Side-chain swaps in a minibinder against a Rarobacter polyketide cyclase family protein

The target was a Rarobacter protein annotated as a polyketide cyclase/dehydrase/lipid transport protein, and the sequence used may be one domain of it. The binder was a 76-residue minibinder.

Target sequence: MAKFDQIETGLEPLAARDAIHDYLWGQGWTVTQNGPWEADVERGSLGATALLGPFAGAGKHHVKFRMQVFATPGGVAAVRFQRFTGGDIGNKGAGRAAEIFAETVTEIAKQFGA

Starting binder sequence: SNREILREIAELLRTDPEARRIGERNRERLRRSPSREAVEEFSSEQFSVLMKGAEEPPVFDYRAFDYEALRRLILQ

Backbone model:
Amino acid sequence: MAKFDQIETGLEPLAARDAIHDYLWGQGWTVTQNGPWEADVERGSLGATALLGPFAGAGKHHVKFRMQVFATPGGVAAVRFQRFTGGDIGNKGAGRAAEIFAETVTEIAKQFGA
Amino acid sequence: SNREILREIAELLRTDPEARRIGERNRERLRRSPSREAVEEFSSEQFSVLMKGAEEPPVFDYRAFDYEALRRLILQ
């Protein structure tokens, strides 16, 4: 199941960080900065979502990942994404969380990728 | 540079209690499951320690990073 990915953006590190954070906030994620170049990104709730069925959409499943922003030698940002799996509930929950993570990184790559 | 990142991680493993704890945890895991993907996944924890004090983003060529060197460093 997908736990890790990385992309190269077309943006300088500060612009990439801000644009990706803004995108994630607009999609309903909570973005918590651990420092200038690292944030934890989280959606869903372990305690609140047990009654939501799979038909209610992706927002009910708990998904958490870390993003880390680096500079490349060419001056644009590279961003690494690593999913936390400690909150996965069962095999179906882990599978759904991995799908949401992979889809999210794919969309970031489409929007901001080089 | 990638060499600079490896040098800084090595220094943190010698001097920073959190980096050392992370390194010791990864040593056991990497001995049991020594795959390229495992090293890549666990590298993010060491990058977190490195980035904690960084005012500028570290320069990183993700295509050329020597993950085997990182693995050997952790396994020391």
């Amino acid at each position: 199941m997908a736990k890790f990915d990385q992309i190269e953006t077309g943006l300088e590190p500060l612009a990439a960080r801000d644009a990706i954070h803004d995108y994630l906030w607009g999609q309903g994620w909570t973005v918590t900065q651990n420092g200038p170049w690292e944030a934890d990104v989280e959606r869903g709730s372990l305690g609140a979502t047990a009654l939501l069925g799979p038909f209610a959409g992706a927002g009910k499943h708990h998904v958490k990942f870390r993003m880390q922003v680096f500079a490349t030698p060419g001056g644009v940002a590279a961003v690494r994404f690593q999913r936390f799996t400690g909150g996965d509930i069962g095999n179906k929950g882990a599978g759904r969380a991995a799908e949401i993570f992979a889809e999210t990184v794919t969309e970031i790559a489409k929007q901001f990728g080089a | 540079s990638n060499r600079e990142i490896l040098r800084e991680i090595a220094e943190l493993l010698r001097t920073d209690p959190e980096a050392r704890r992370i390194g010791e945890r990864n040593r056991e895991r990497l001995r049991r499951s020594p795959s390229r993907e495992a090293v890549e996944e666990f590298s993010s924890e060491q990058f977190s320690v490195l980035m904690k004090g960084a005012e500028e983003p570290p320069v990183f060529d993700y295509r050329a990073f020597d993950y085997e060197a990182l693995r050997r460093l952790i396994l020391q």

The site lay mostly on the target's strands and adjoining loops, where the aromatic F4, W37 and F70 sat among polar residues such as Q6, E8, E38, Q68 and R80. The binder met it with helix 3, the long loop after it, and Y67 of helix 4.

All structures and outcomes here were computed, not measured, so any statement about binding is a prediction. Each mutant was made from, and compared with, the best design so far, called the template. Swaps are always in the binder, and target residues are marked as such.

The first mutant, D61S, changed a loop aspartate that rested against target P73. It was inferior by the score. Serine kept no steady contact with the target, and binder S44 and Y67 both lost their hydrogen bonds to target R80. The aspartate may have helped position the loop.

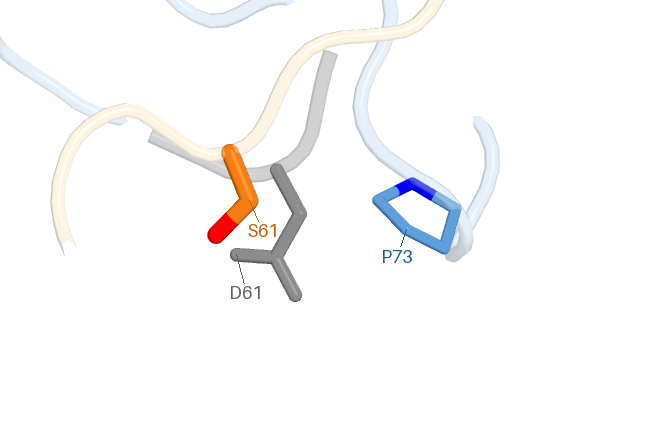
D61S near target P73, with the old side chain in gray, the new one in orange and target residues in blue. Throughout, dashed lines are the polar contacts of just the one model drawn; the text counts only contacts that most of the models share.

E40L replaced a helix 3 glutamate that lay against target F4 and made a backbone hydrogen bond to target R80. The mutant was superior by the score and became the template. Leucine also packed against target F4, and a nonpolar side chain probably suited that ring better than a carboxylate, which is costly to shield from water.

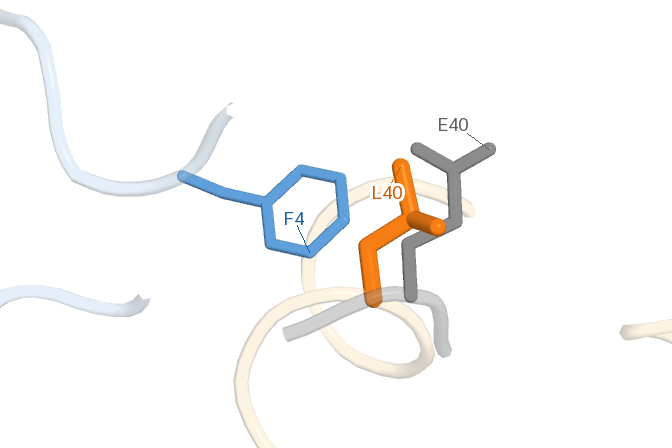
E40L beside target F4.

F47V+F60W changed two phenylalanines, one in helix 3 and one in the loop, that both touched target F70 and R80. F60 also paired its backbone with target A71. The score rated this mutant inferior. W60 kept those contacts, whereas V47 touched target Q68 and F70 but no longer reached R80. The smaller valine may have left a gap, though the bulkier tryptophan could also have been responsible.

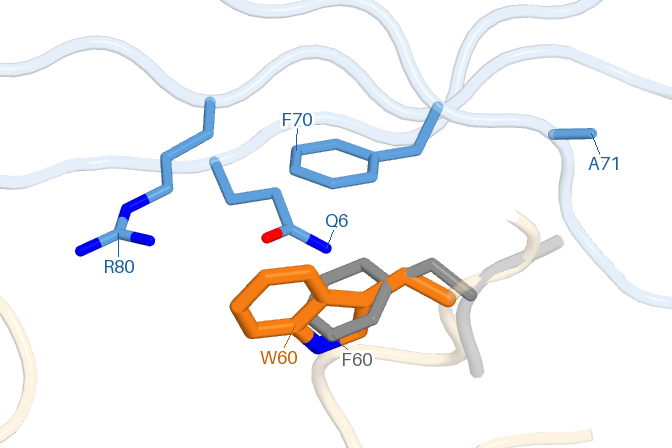
F60W with target Q6, F70, A71 and R80.

V59T+Y62L altered two loop residues, the valine lying on target P73 and the tyrosine on target Q6 and E8. This pair proved superior by the score, and both swaps entered the template. T59 shifted to target A71, and L62 settled among target Q6, F70, A78 and R80. Binder R63 gained a salt bridge with target E8, while a few contacts at binder E55, F60 and D61 were lost. Leucine seemed to fit a largely nonpolar hollow that tyrosine had not used, but the mutant did not separate the two swaps.

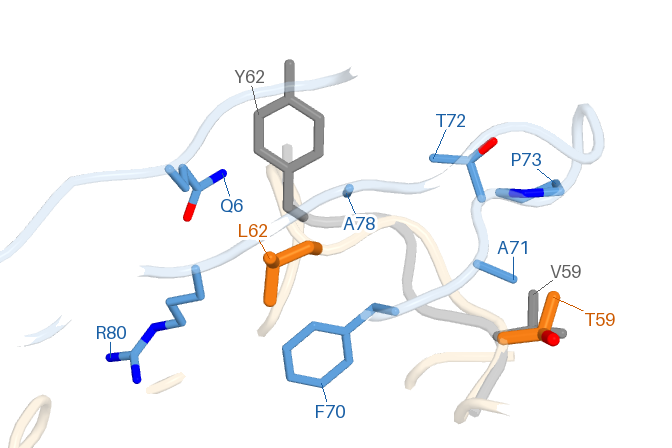
Y62L and V59T with target Q6, F70, A71, T72, P73, A78 and R80.

E41A shortened a helix 3 glutamate that only grazed target K3 and Q82. The score was essentially unchanged, so the template stayed. Alanine still brushed target Q82, and the glutamate had apparently contributed little in this template.

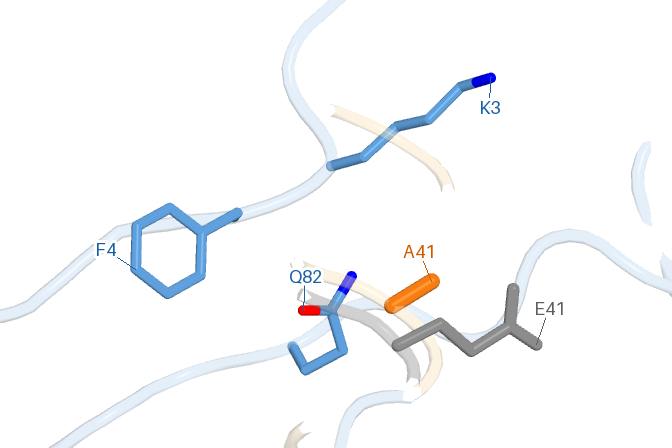
E41A near target K3, F4 and Q82.

E55W put a large aromatic in place of a loop glutamate that made slight contact with target W37. By the score it was level with the template and was not kept. The new tryptophan hardly touched the target's either, a reminder that two nearby rings need not stack.

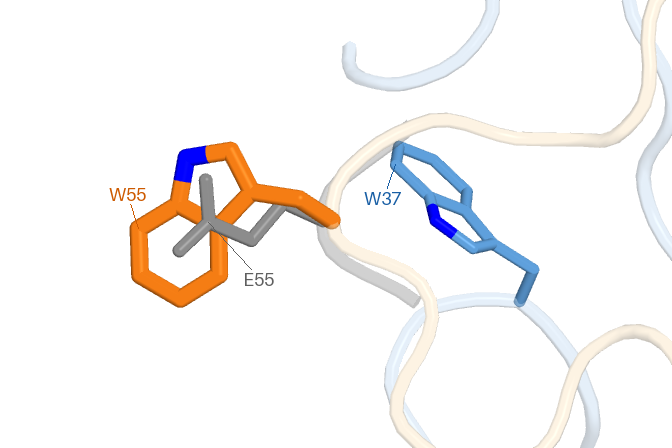
E55W near target W37.

E56M+Y67W replaced a loop glutamate at the fringe of target W37 and the helix 4 tyrosine that hydrogen-bonded to target R80. The result was far inferior by the score. M56 remained marginal, and W67 only skimmed target R80, without the hydrogen bond. The larger ring may have fitted poorly, but the contacts did not settle which swap caused so large a drop.

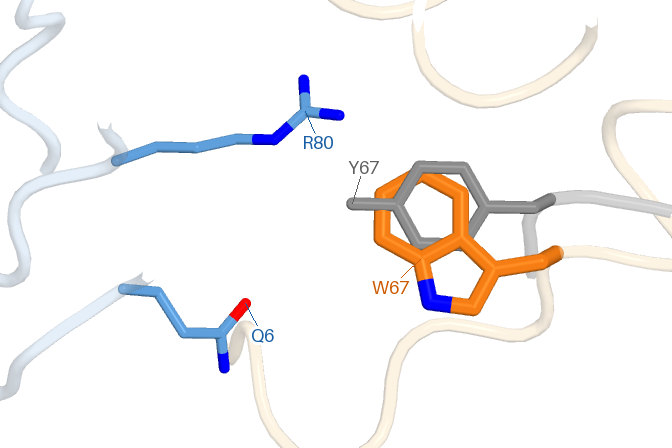
Y67W with target Q6 and R80.

F47D+R63F exchanged the phenylalanine on target F70 and R80 for an acid, and the loop arginine paired with target E8 for an aromatic. It scored as far inferior. D47 formed a salt bridge with target R80 and still touched F70, while F63 merely leaned on target E8. Binder L40 and Y67 lost their hydrogen bonds to target R80. The new ion pair probably could not repay the loss of both a packed ring and an existing salt bridge.

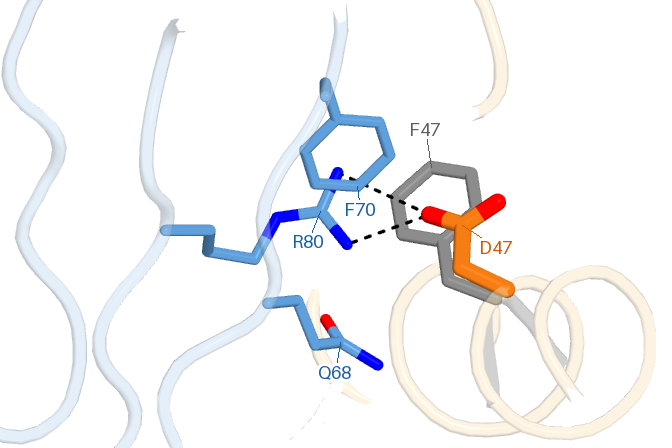
F47D with target Q68, F70 and R80.

L62A trimmed the loop leucine seated among target Q6, F70, A78 and R80. This single swap was far inferior by the score. Alanine reached only target Q6, where it added a backbone hydrogen bond, and the bridge from binder R63 to target E8 disappeared. The leucine's bulk appeared both to fill the hollow and to hold the neighboring loop in place.

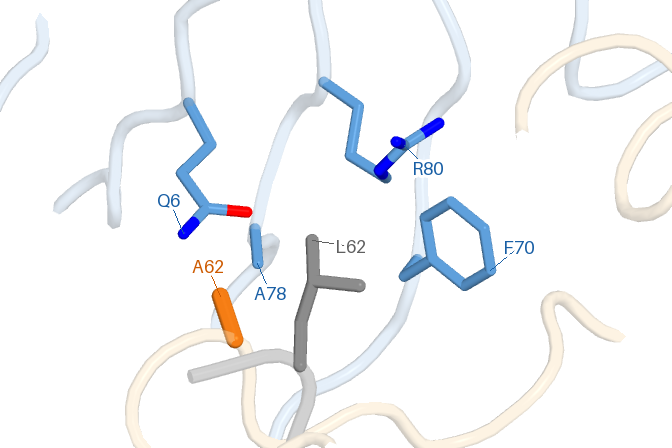
L62A with target Q6, F70, A78 and R80.

S43D placed an acid at a helix 3 serine that lightly touched target R80. The score put it far below the template. D43 did make a salt bridge with target R80, but binder Y67 lost its hydrogen bond to that arginine. The aspartate may have disturbed the arrangement around it, or paid more to shed water than the bridge returned.

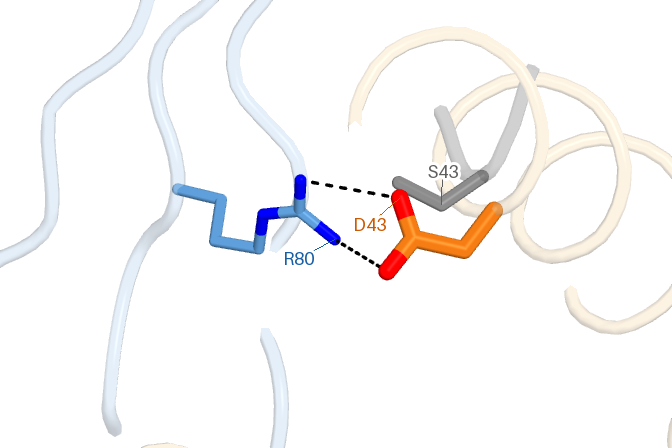
S43D beside target R80.

F47Y+E55D added a hydroxyl to the ring on target F70 and R80 and shortened the glutamate at the edge of target W37. The mutant came out far inferior by the score. Y47 kept both contacts and added target Q68, D55 stayed peripheral, and binder Y67 again lost its bond to target R80. Since position 55 had tolerated tryptophan, the likelier cause was a hydroxyl forced into a snug space, although it was not tested alone.

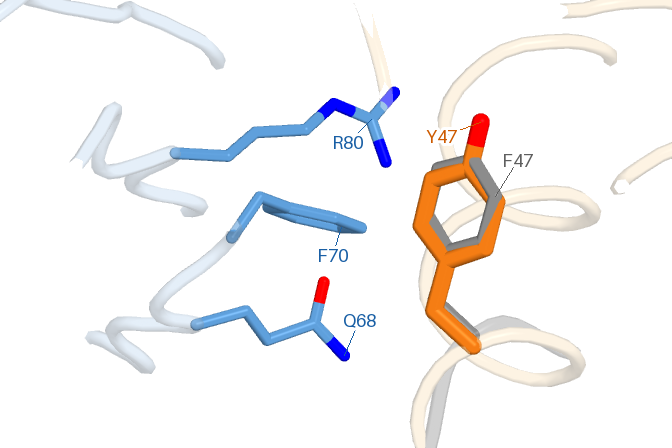
F47Y with target Q68, F70 and R80.

L40E+A64D restored the glutamate in place of the leucine on target F4 and changed a loop alanine with no steady target contact. By the score, this was inferior. E40 made the same contacts as leucine, including the backbone bond to target R80, and D64 made none. That agreed with the earlier preference for leucine beside target F4, though D64 may have contributed.

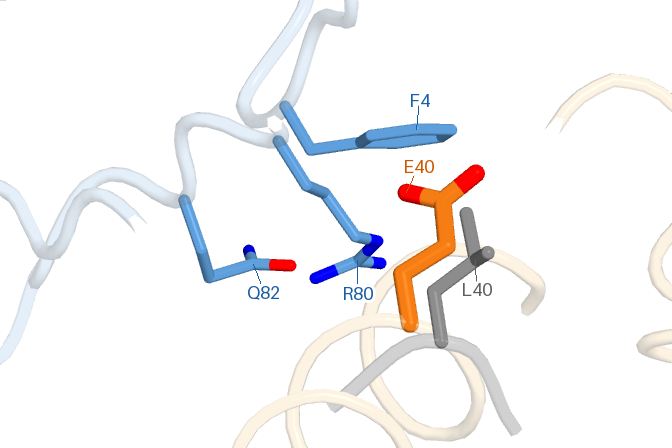
L40E with target F4, R80 and Q82.

A54V+E55A changed a loop alanine whose backbone hydrogen-bonded to target W37, along with the glutamate that brushed the same residue. The score hardly moved, and the template was retained. V54 kept the bond, as expected for a main-chain contact, and A55 remained marginal. The bridge from binder R63 to target E8 was lost, suggesting that it was not essential.

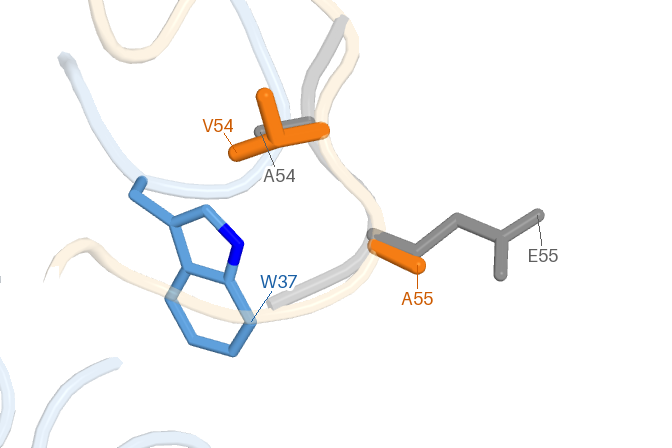
A54V and E55A near target W37.

S48D replaced the helix 3 serine that hydrogen-bonded to target E38, R66 and Q68. It was far inferior by the score. D48 formed a salt bridge with target R66 but also pressed its negative charge against target E38. Repulsion and the lost hydrogen bonds probably outweighed the bridge, since a hydroxyl can both donate and accept in such a mixed cluster, whereas a carboxylate only accepts.

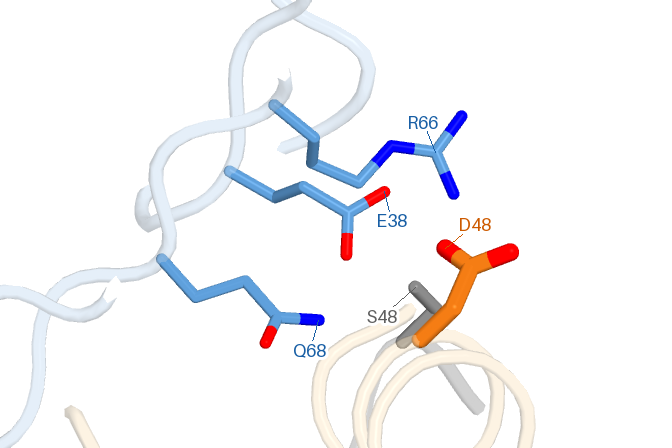
S48D with target E38, R66 and Q68.

F47M+E55L put methionine in place of the ring on target F70 and R80, and leucine at the fringe of target W37. The score judged the pair far inferior. L55 added no real contact. M47 touched only target F70, and binder L40 and Y67 lost their bonds to target R80. A flexible chain seemed a poor substitute for a flat ring that could support the arginine, although this swap too had a partner.

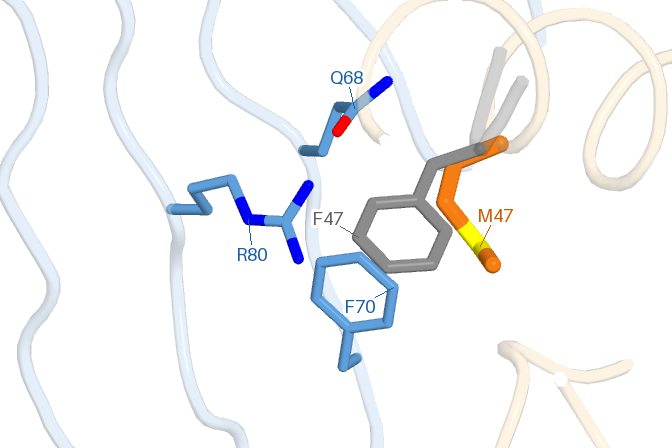
F47M with target Q68, F70 and R80.

E41L+L62K changed the glutamate grazing target K3 and Q82, and the leucine in the hollow by target F70 and A78. This mutant ranked far inferior by the score. L41 packed against target K3, while K62 retained only target Q6. As with alanine at 62, the hollow was vacated, which was the likely cause. A positive charge would also be unwelcome so near target R80.

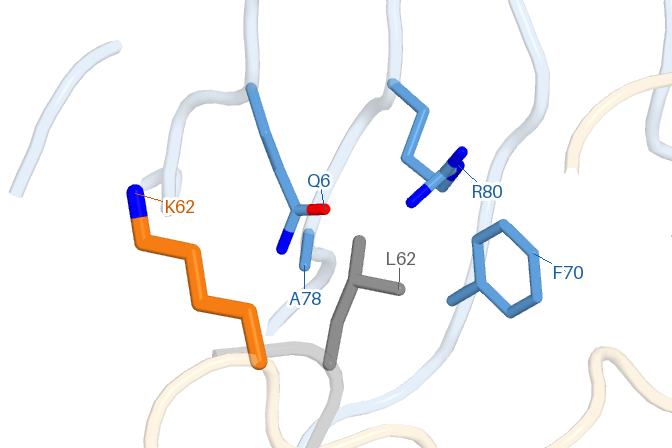
L62K with target Q6, F70, A78 and R80.

N26Y changed a helix 2 asparagine that had no steady contact with the target. The mutant was superior by the score and became the template. Tyrosine made no steady target contact either, though binder E41 now packed against target F4. The contacts did not explain the gain, which may have come from within the binder's own fold.

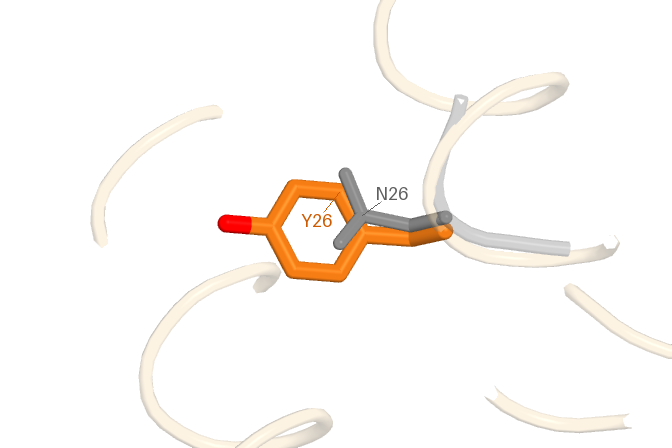
N26Y, with no target residue close enough to be drawn.

E56A+Y67L replaced two residues that in this template only skimmed the target, at its W37 and R80 respectively. The score was about even, and the swaps were not kept. A56 remained marginal and L67 had no steady contact. The tyrosine thus appeared dispensable here, so its lost hydrogen bond may have been more symptom than cause in earlier mutants.

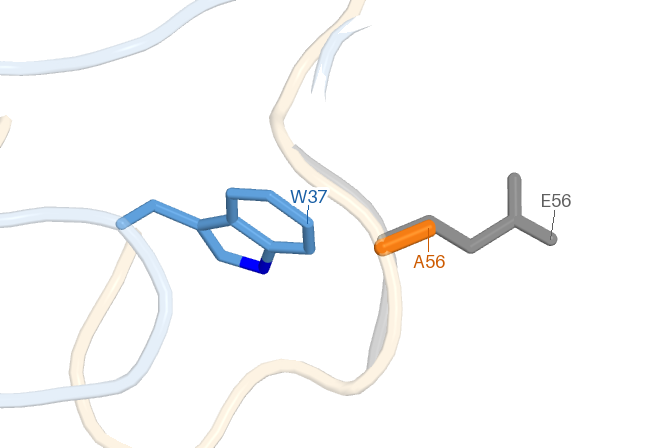
E56A near target W37.

The best design overall carried N26Y+E40L+V59T+Y62L. It was far superior to the starting binder by the score, and its interface was predicted with confidence.

Final binder sequence: SNREILREIAELLRTDPEARRIGERYRERLRRSPSREAVLEFSSEQFSVLMKGAEEPPTFDLRAFDYEALRRLILQ

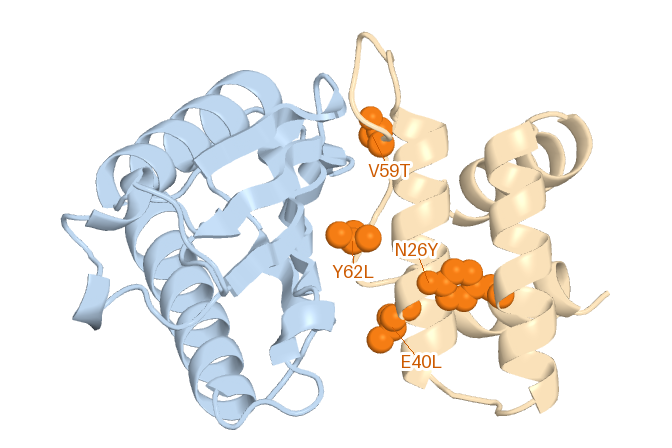
The whole final complex, with the target in pale blue, the binder in pale orange and side chains that differ from the start as orange spheres.

The predictions favored a nonpolar core around target F70, made of binder F47, M51, P57, P58, F60 and L62, with the backbones of P58 and F60 paired to target A71. Position 62 did best with leucine filling its hollow, rather than alanine or lysine. Every mutant that replaced F47 was inferior, although each carried a second swap. Leucine was preferred to glutamate at 40, against target F4.

On the polar side, the predictions favored small, neutral hydrogen-bonding residues: S43 facing target R80 and S48 facing target E38 and Q68, with the untested S44 bonding between them. Aspartate at 43 or 48 is best avoided even though it formed salt bridges, as are serine at 61 and the pairing of M56 with W67. Binder E37, E41 and R63 supplied ion pairs at the rim with target K3 and E8, while positions 41, 54, 55 and 56 each tolerated some change. Tyrosine at 26 was favored without any steady contact with the target.